# Side-chain changes in a nanobody designed against a DUF7660 family protein

The target is a DUF7660 family protein from Paenibacillus.

Target sequence: MFHINPHDIKSKEDLIKFLFELRKDYHATKDDDYEWANISLEHFLESMEAWLTDSSTVPEKPDWSTFAAILLAGRDYE

Starting nanobody, numbered sequentially along the chain: DVQLQESGGGLVQAGGSLRLSCAASGSVSDFIIMGWWRQAPGKEREFVARIRSKGSTKLADSVKGRFTISIDSAENTLALQMNRLKPEDTAVYYCFALDFGQYWGQGTQVTVSS

This is the structural model for those sequences.
């Protein structure tokens, strides 16, 4: 998942497929592999907020790729 | 736009060590992840190691126990310490960062002779 380029998510259909793969990744890696930094919903949401606050590269106007990047931050941003 | 620049590649004999460094134009603590991928001639680019901003790491099975990935916040660099190098480690090594997009360095050649 962290090797996926958010910029490749350019449509609703791309985001739907991305979400499917993200859910599949979550099922495969749960808390015993350290594949996800943020297992709990609370930590996932906190990391999305923190990354959006800290990042200087996120464009002001969101698009489909913005959603993918925020989801990856929820997964892995510490 | 994020810029990444690798250094530390070169020629080394099998069993030797190299340390790769990657300088970033943005703060290394603000990326979702940073990491190293490599590409040997005629092969696809493959995962080597990644690190998250607070230090959690993952390494490919082929390099576990031999390579260590780290962030130096004071120098604003990502490093890959490569020990007990093997000829199959020969590749171009790319620094990688994930933030809003994917950012790649130009690559640094590592050649391990027998």
């Amino acid at each position: 998942m962290f090797h996926i380029n958010p910029h490749d998510i350019k449509s609703k259909e791309d985001l739907i497929k991305f979400l499917f793969e993200l859910r599949k990744d979550y099922h495969a890696t749960k808390d015993d592999d350290y594949e996800w930094a943020n297992i709990s919903l609370e930590h996932f949401l906190e990391s999305m907020e923190a990354w959006l606050t800290d990042s200087s590269t996120v464009p002001e106007k969101p698009d489909w790729s913005t959603f993918a990047a925020i989801l990856l931050a929820g997964r892995d941003y510490e | 736009d994020v810029q990444l620049q690798e250094s530390g590649g070169g020629l080394v004999q099998a069993g030797g060590s190299l340390r790769l460094s990657c300088a970033a134009s943005g703060s290394v603590s603000d990326f979702i992840i940073m990491g190293w991928w490599r590409q040997a001639p005629g092969k696809e680019r493959e995962f080597v190691a990644r690190i998250r901003s607070k230090g959690s790491t993952k390494l490919a099975d082929s390099v576990k126990g031999r390579f260590t990935i780290s962030i130096d916040s004071a120098e604003n660099t990502l490093a890959l310490q490569m020990n007990r190098l093997k000829p199959e480690d020969t590749a171009v090594y790319y620094c990688f960062a994930l933030d809003f997009g994917q950012y790649w360095g130009q690559g640094t050649q590592v050649t391990v002779s027998s």

Every structure and outcome described here comes from computational prediction, and binding was never measured.

(1) The first design changes Q to R at position 102, in CDR3, where the glutamine hydrogen-bonds to the backbone of target H3 and rests against N5. It ranks lower than the starting nanobody, which remains the running best. No reliable binding mode emerges, but the longer, charged arginine may fit poorly along the target's N-terminal loop.

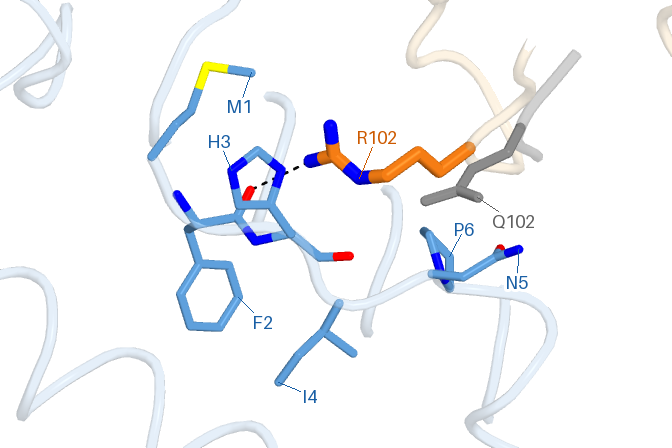
Q to R at position 102 beside target M1 through P6, with the old side chain gray, the new one orange and target residues blue. In every panel, a dashed line is a polar contact in that particular model; the text counts only contacts that most of the models share.

(2) This design changes I to G at position 32 (CDR1) and K to R at position 58 (CDR2). The isoleucine lies against target W51, L72, A73 and D76, while the lysine forms a salt bridge with target E35. Predicted affinity decreases, and the complex is uncertain. Arginine preserves the charge whereas glycine removes a hydrophobic side chain, but their effects cannot be separated.

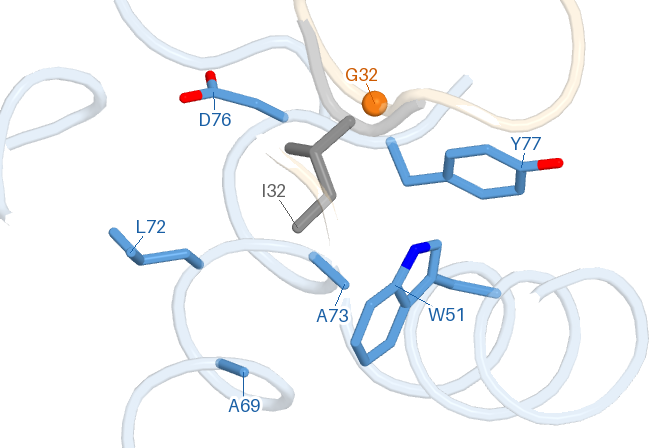
I to G at position 32, overlaid on the earlier pose, with target W51, L72, A73 and D76.

(3) Next come I to Y at position 32 and D to T at position 99. The isoleucine contacts the same helical patch, and the CDR3 aspartate hydrogen-bonds to target W51, S55 and T57. The design is expected to be a weaker binder. With no dependable pose, crowding by tyrosine and lost aspartate bonds are both possible causes.

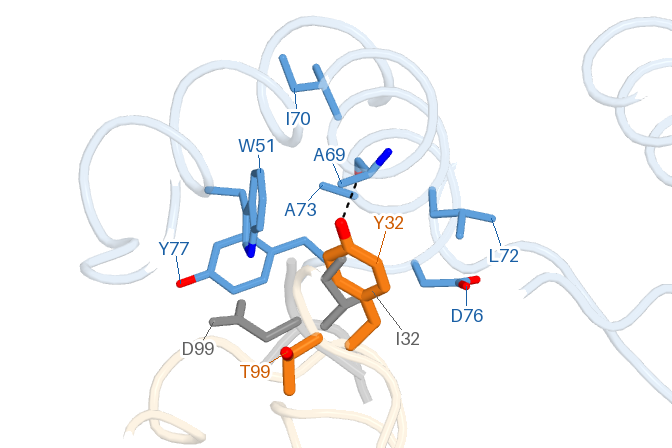
I to Y at position 32 and D to T at position 99, with target W51, L72, A73 and D76.

(4) The changes are D to N at position 30 and R to Q at position 50. The CDR1 aspartate sits near the like-charged target D54, and the CDR2 arginine only grazes target F2 and E35. The ranking is essentially unchanged, so the starting nanobody is retained. Neutralizing these positions together brings no evident benefit, and the pose is too uncertain to say why.

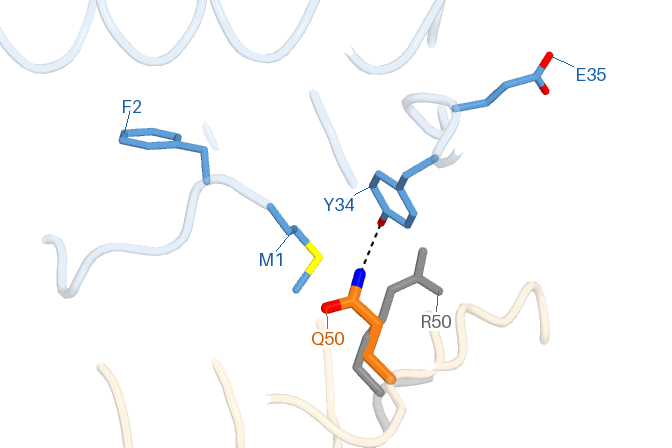
R to Q at position 50, with target F2, Y34 and E35.

(5) This design changes F to L at position 100, where the CDR3 ring touches target H7, T57, V58, P59, S65, T66 and A69. Predicted affinity increases greatly, and the design becomes the running best. Leucine touches only target T57, V58 and P59, and binder D99 loses target W51. However, binder Q102 gains a backbone hydrogen bond to target N5, and binder Y103 meets target H7. The smaller hydrophobic side chain may let the rest of CDR3 settle against the target's N-terminal segment.

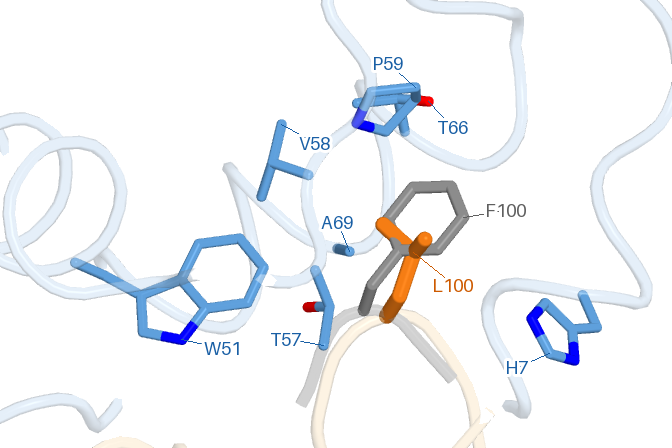
F to L at position 100, with target H7, T57, V58, P59, T66 and A69.

(6) With L100 in place, the changes are D to Y at position 30 and D to Q at position 99. Binder D30 lies against target D54 and bonds through its backbone to W51, while binder D99 hydrogen-bonds to target T57. The design ranks lower. These contacts survive, tyrosine reaches target Y77, and binder Q102 gains a bond to the backbone of target F2. Binder G55 loses its backbone bond to target E78, which may contribute, though neither change can be singled out.

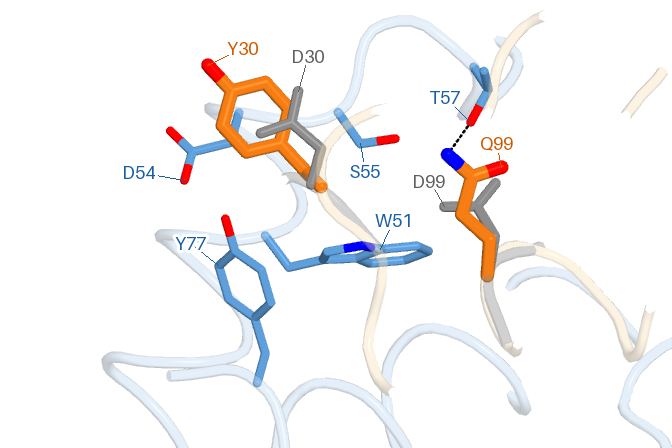
D to Y at position 30 and D to Q at position 99, with target W51, D54, T57 and Y77.

(7) A single change, I to N at position 32, replaces the side chain resting on target W51, L72, A73 and D76. A much weaker binder is expected, and the nanobody cannot be placed reliably. A polar amide probably suits this largely nonpolar patch poorly.

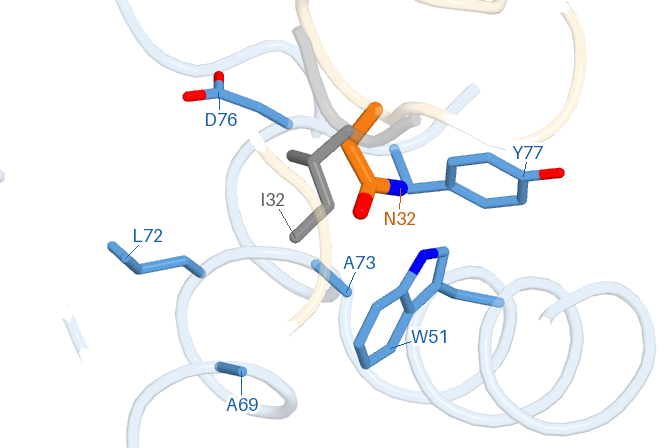
I to N at position 32, overlaid on the earlier pose, with target W51, L72, A73 and D76.

(8) The change I to L at position 32 presents an isomer of isoleucine to the same target residues. Predicted affinity decreases sharply, again without a trustworthy pose. Because size and hydrophobicity are preserved, the result suggests that shape matters, particularly isoleucine's branch next to the backbone.

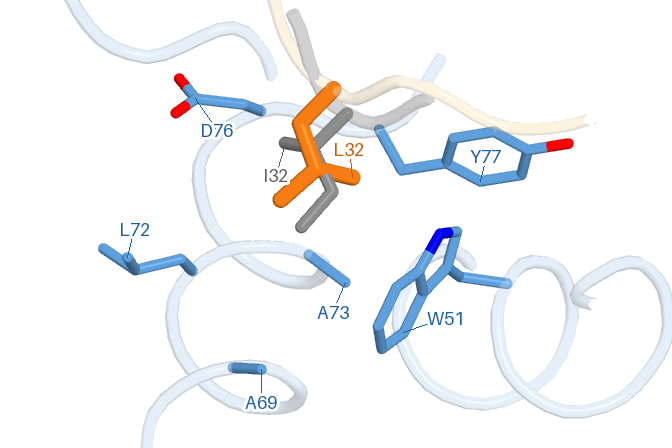
I to L at position 32, with target W51, L72, A73 and D76.

(9) This design changes S to R at position 56, in CDR2, where the serine hydrogen-bonds to the target's C-terminal E78. It ranks below the running best. Arginine forms a salt bridge with that glutamate, but binder G55 loses its backbone bond to it. An exposed charge pair may not compensate for disturbing the loop's close fit.

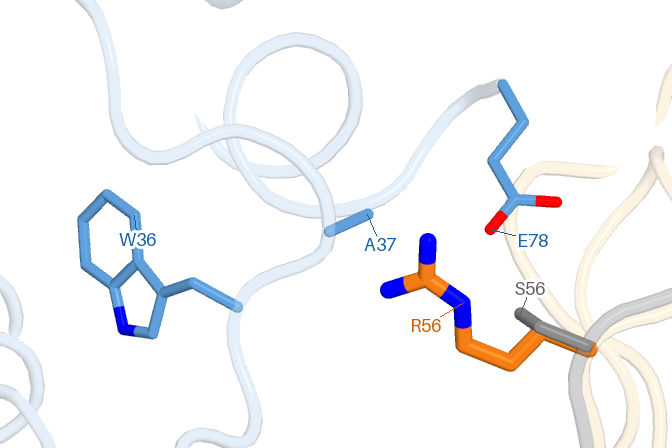
S to R at position 56, with target W36, A37 and E78.

(10) The changes are F to M at position 31 and Q to Y at position 102. The CDR1 phenylalanine only brushes target Y77, while the glutamine hydrogen-bonds to target H3 and N5. This design is expected to be a stronger binder, and both changes join L100 in the running best. Methionine remains peripheral. Tyrosine lies against target M1, N5 and P6, keeps the backbone bond to N5 and bonds to the backbone of F2. Binder F96 and W104 now meet target M1, and binder K58 gains a salt bridge with target D33. Better burial of the target's N-terminus is a plausible explanation, although neither change is tested alone.

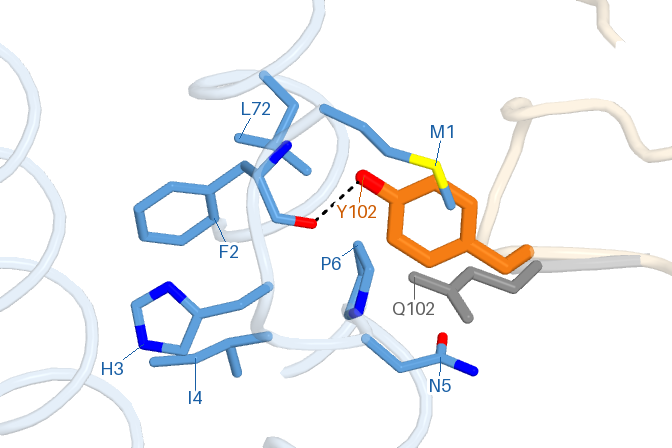
Q to Y at position 102, with target M1 through P6 and L72.

(11) The next design changes I to W at position 32, where the isoleucine now touches target Y77 as well as W51, L72, A73 and D76. It ranks far lower and yields no convincing complex. The indole ring is probably too bulky for a site that appears selective for shape.

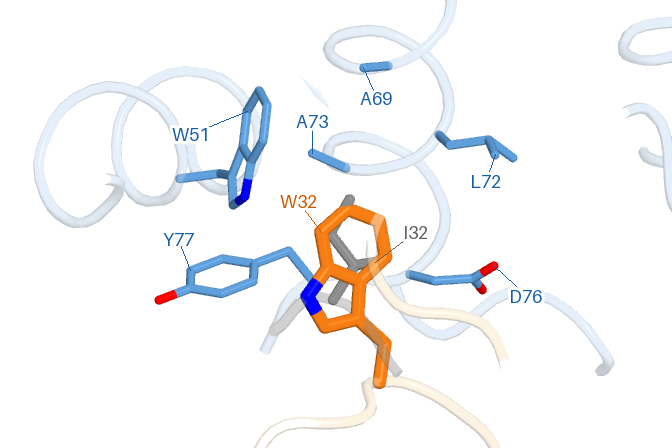
I to W at position 32, with target W51, L72, A73, D76 and Y77.

(12) Here the changes are D to N at position 99 and Y to D at position 102. Binder D99 rests against and bonds to target T57, and the tyrosine covers target M1, N5 and P6. Predicted affinity decreases. Asparagine keeps the T57 bond, and the new aspartate bonds to target H3 and N5 but does not reach M1 or P6. Binder W37 also loses target M1. Reduced nonpolar contact may be responsible, though position 99 could contribute.

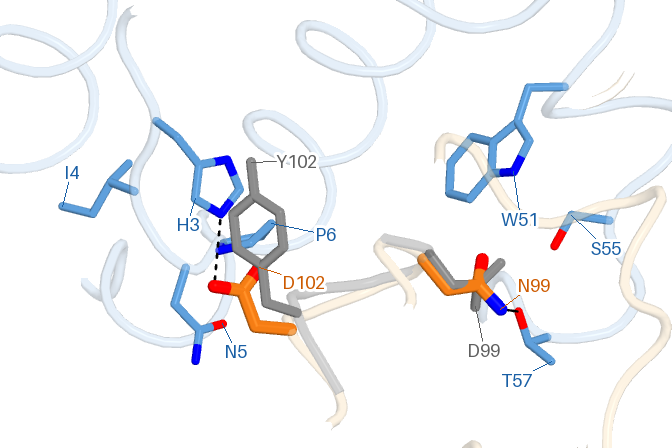
Y to D at position 102 and D to N at position 99, with target H3, N5, P6 and T57.

(13) This design changes D to E at position 99 and Y to S at position 102, the residues facing target T57 and the N-terminal loop respectively. It is expected to bind far more weakly. Glutamate keeps the T57 contacts, but serine touches only target N5, and binder F96 and W104 lose target M1. This again suggests a role for the ring, without isolating it.

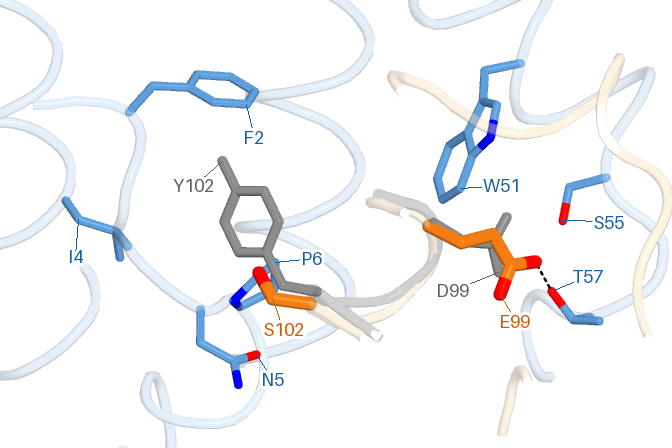
Y to S at position 102 and D to E at position 99, with target F2, N5, P6 and T57.

(14) The change is K to N at position 54, a CDR2 residue that lies against target E78 and bonds to it through the backbone. The design ranks lower. Asparagine bonds to the glutamate itself, but binder R52, G55 and S56 all lose their contacts with it. Lysine may help hold this acidic terminus against the whole loop.

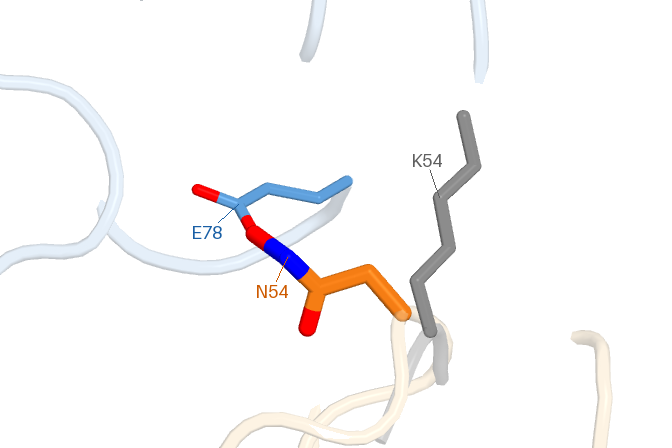
K to N at position 54, with target E78.

(15) The changes are I to A at position 32 and G to F at position 101. The isoleucine occupies the patch around target W51 and L72, and the CDR3 glycine lightly touches target N5, P6 and H7. Predicted affinity falls steeply, and no pose is well supported. Alanine may leave a cavity, phenylalanine may crowd the loop, or both.

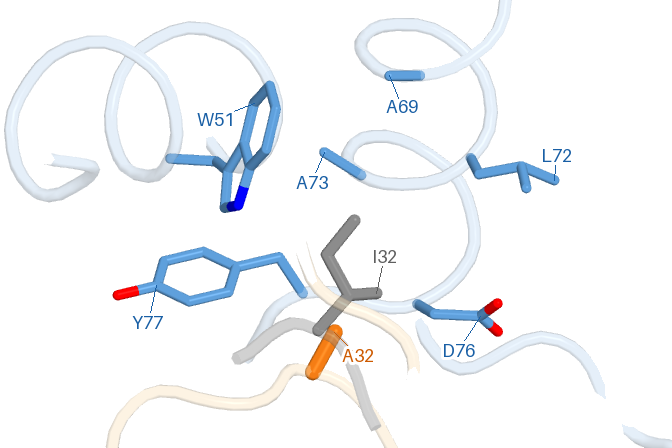
I to A at position 32, with target W51, L72, A73, D76 and Y77.

(16) The change L to F at position 100 restores the original residue where leucine contacts target T57, V58 and P59. The design ranks far lower. The ring again reaches target H7, S65, T66 and A69. Binder Y102 shifts toward target H3 and I4 and leaves M1, while binder L98 loses target P6 and binder Y103 loses target H7. As in design 5, the ring's broader contact seems to come at its neighbors' expense.

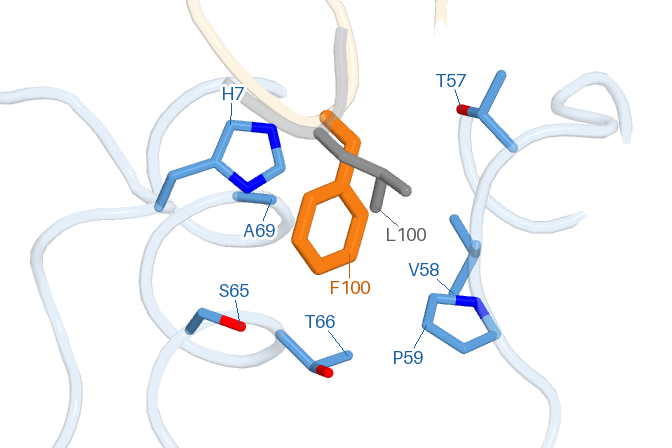
L to F at position 100, with target H7, T57, V58, P59, S65, T66 and A69.

(17) This design changes R to G at position 52 and L to R at position 98. The CDR2 arginine forms a salt bridge with target D76, bonds to the backbone of E35 and touches A37 and E78. The CDR3 leucine contacts target P6 and L72. A far weaker binder is expected, and its placement is uncertain. Either removing the salt bridge or putting a charge against nonpolar residues could account for this.

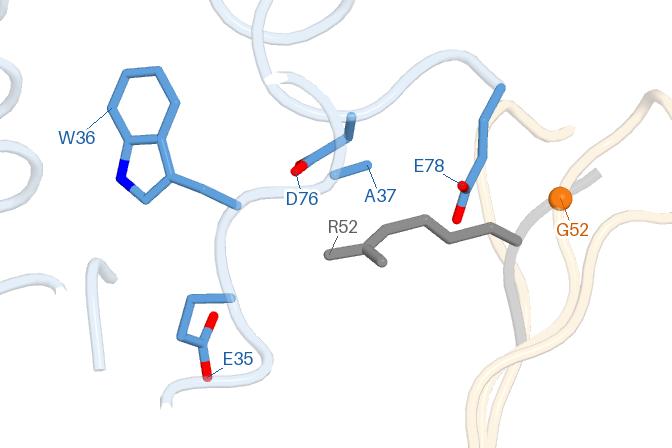
R to G at position 52, with target E35, A37, D76 and E78.

(18) The changes are I to L at position 32 and S to N at position 53. The isoleucine contacts target W51, L72, A73, D76 and Y77, while the CDR2 serine skims target Y77 and E78. Predicted affinity decreases substantially. Asparagine meets target Y77 and bonds to the backbone of E78, but leucine misses target D76 and binder D30 leaves target D54. Given design 8, leucine is the likelier cause.

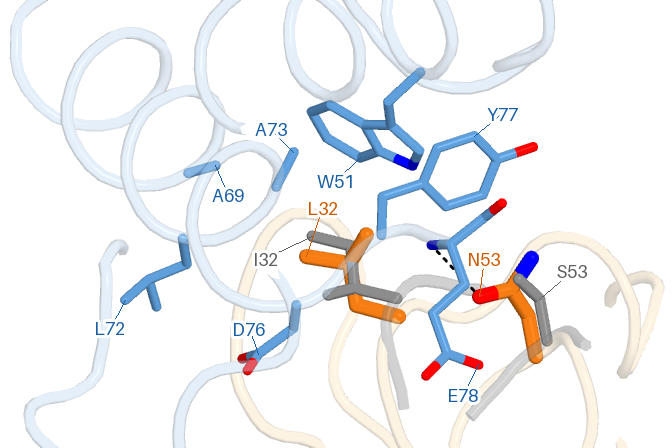
I to L at position 32 and S to N at position 53, with target W51, L72, D76, Y77 and E78.

(19) This design changes L to E at position 100, replacing the side chain that rests on target T57, V58 and P59. It ranks far below the running best. Glutamate bonds to T57 but gives up the nonpolar contacts, while binder Y102 loses target P6 and binder Y103 its bond to target H7. The site appears to prefer a hydrophobic side chain of moderate size.

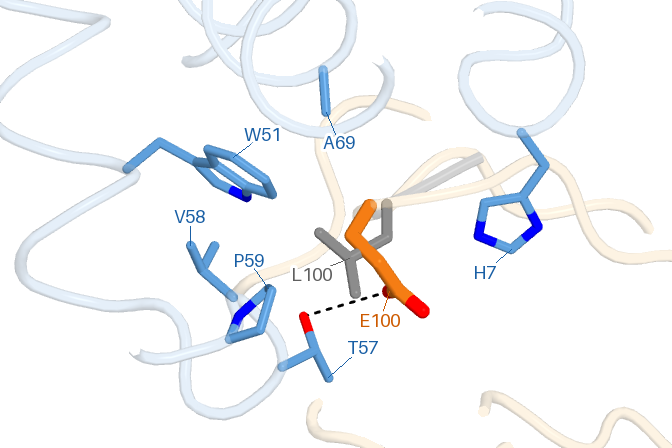
L to E at position 100, with target H7, T57, V58 and P59.

The best design overall is design 10, which carries F to M at position 31, F to L at position 100 and Q to Y at position 102. It ranks far higher than the starting nanobody, and its interface is predicted with moderate confidence.

Final sequence: DVQLQESGGGLVQAGGSLRLSCAASGSVSDMIIMGWWRQAPGKEREFVARIRSKGSTKLADSVKGRFTISIDSAENTLALQMNRLKPEDTAVYYCFALDLGYYWGQGTQVTVSS

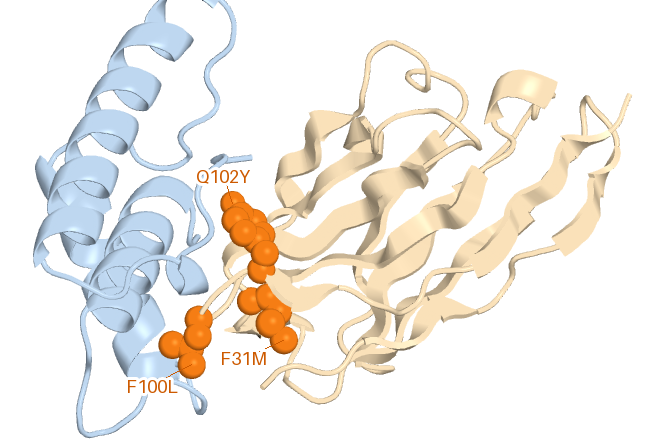
The final complex, with the target pale blue, the binder pale orange and the side chains that differ from the start as orange spheres.

Against this target, the predictions most clearly favor two closely fitted hydrophobic residues. Binder position 32 prefers isoleucine against target W51, L72 and A73, where polar, bulky and even isomeric replacements rank far lower. Position 100 prefers leucine to phenylalanine or glutamate against target T57, V58 and P59. Less certainly, they favor tyrosine at position 102 over the target's N-terminus, supported by binder F96 and W104.

In CDR2, the predictions favor keeping K54 and the small, polar S56 around target E78. Binder R52, paired with target D76, and binder L98 and D99 also appear worth keeping, though each is changed only in combination. The changes to avoid are those that add a hydrogen bond, salt bridge or larger ring at one position while pulling neighboring residues away from the target.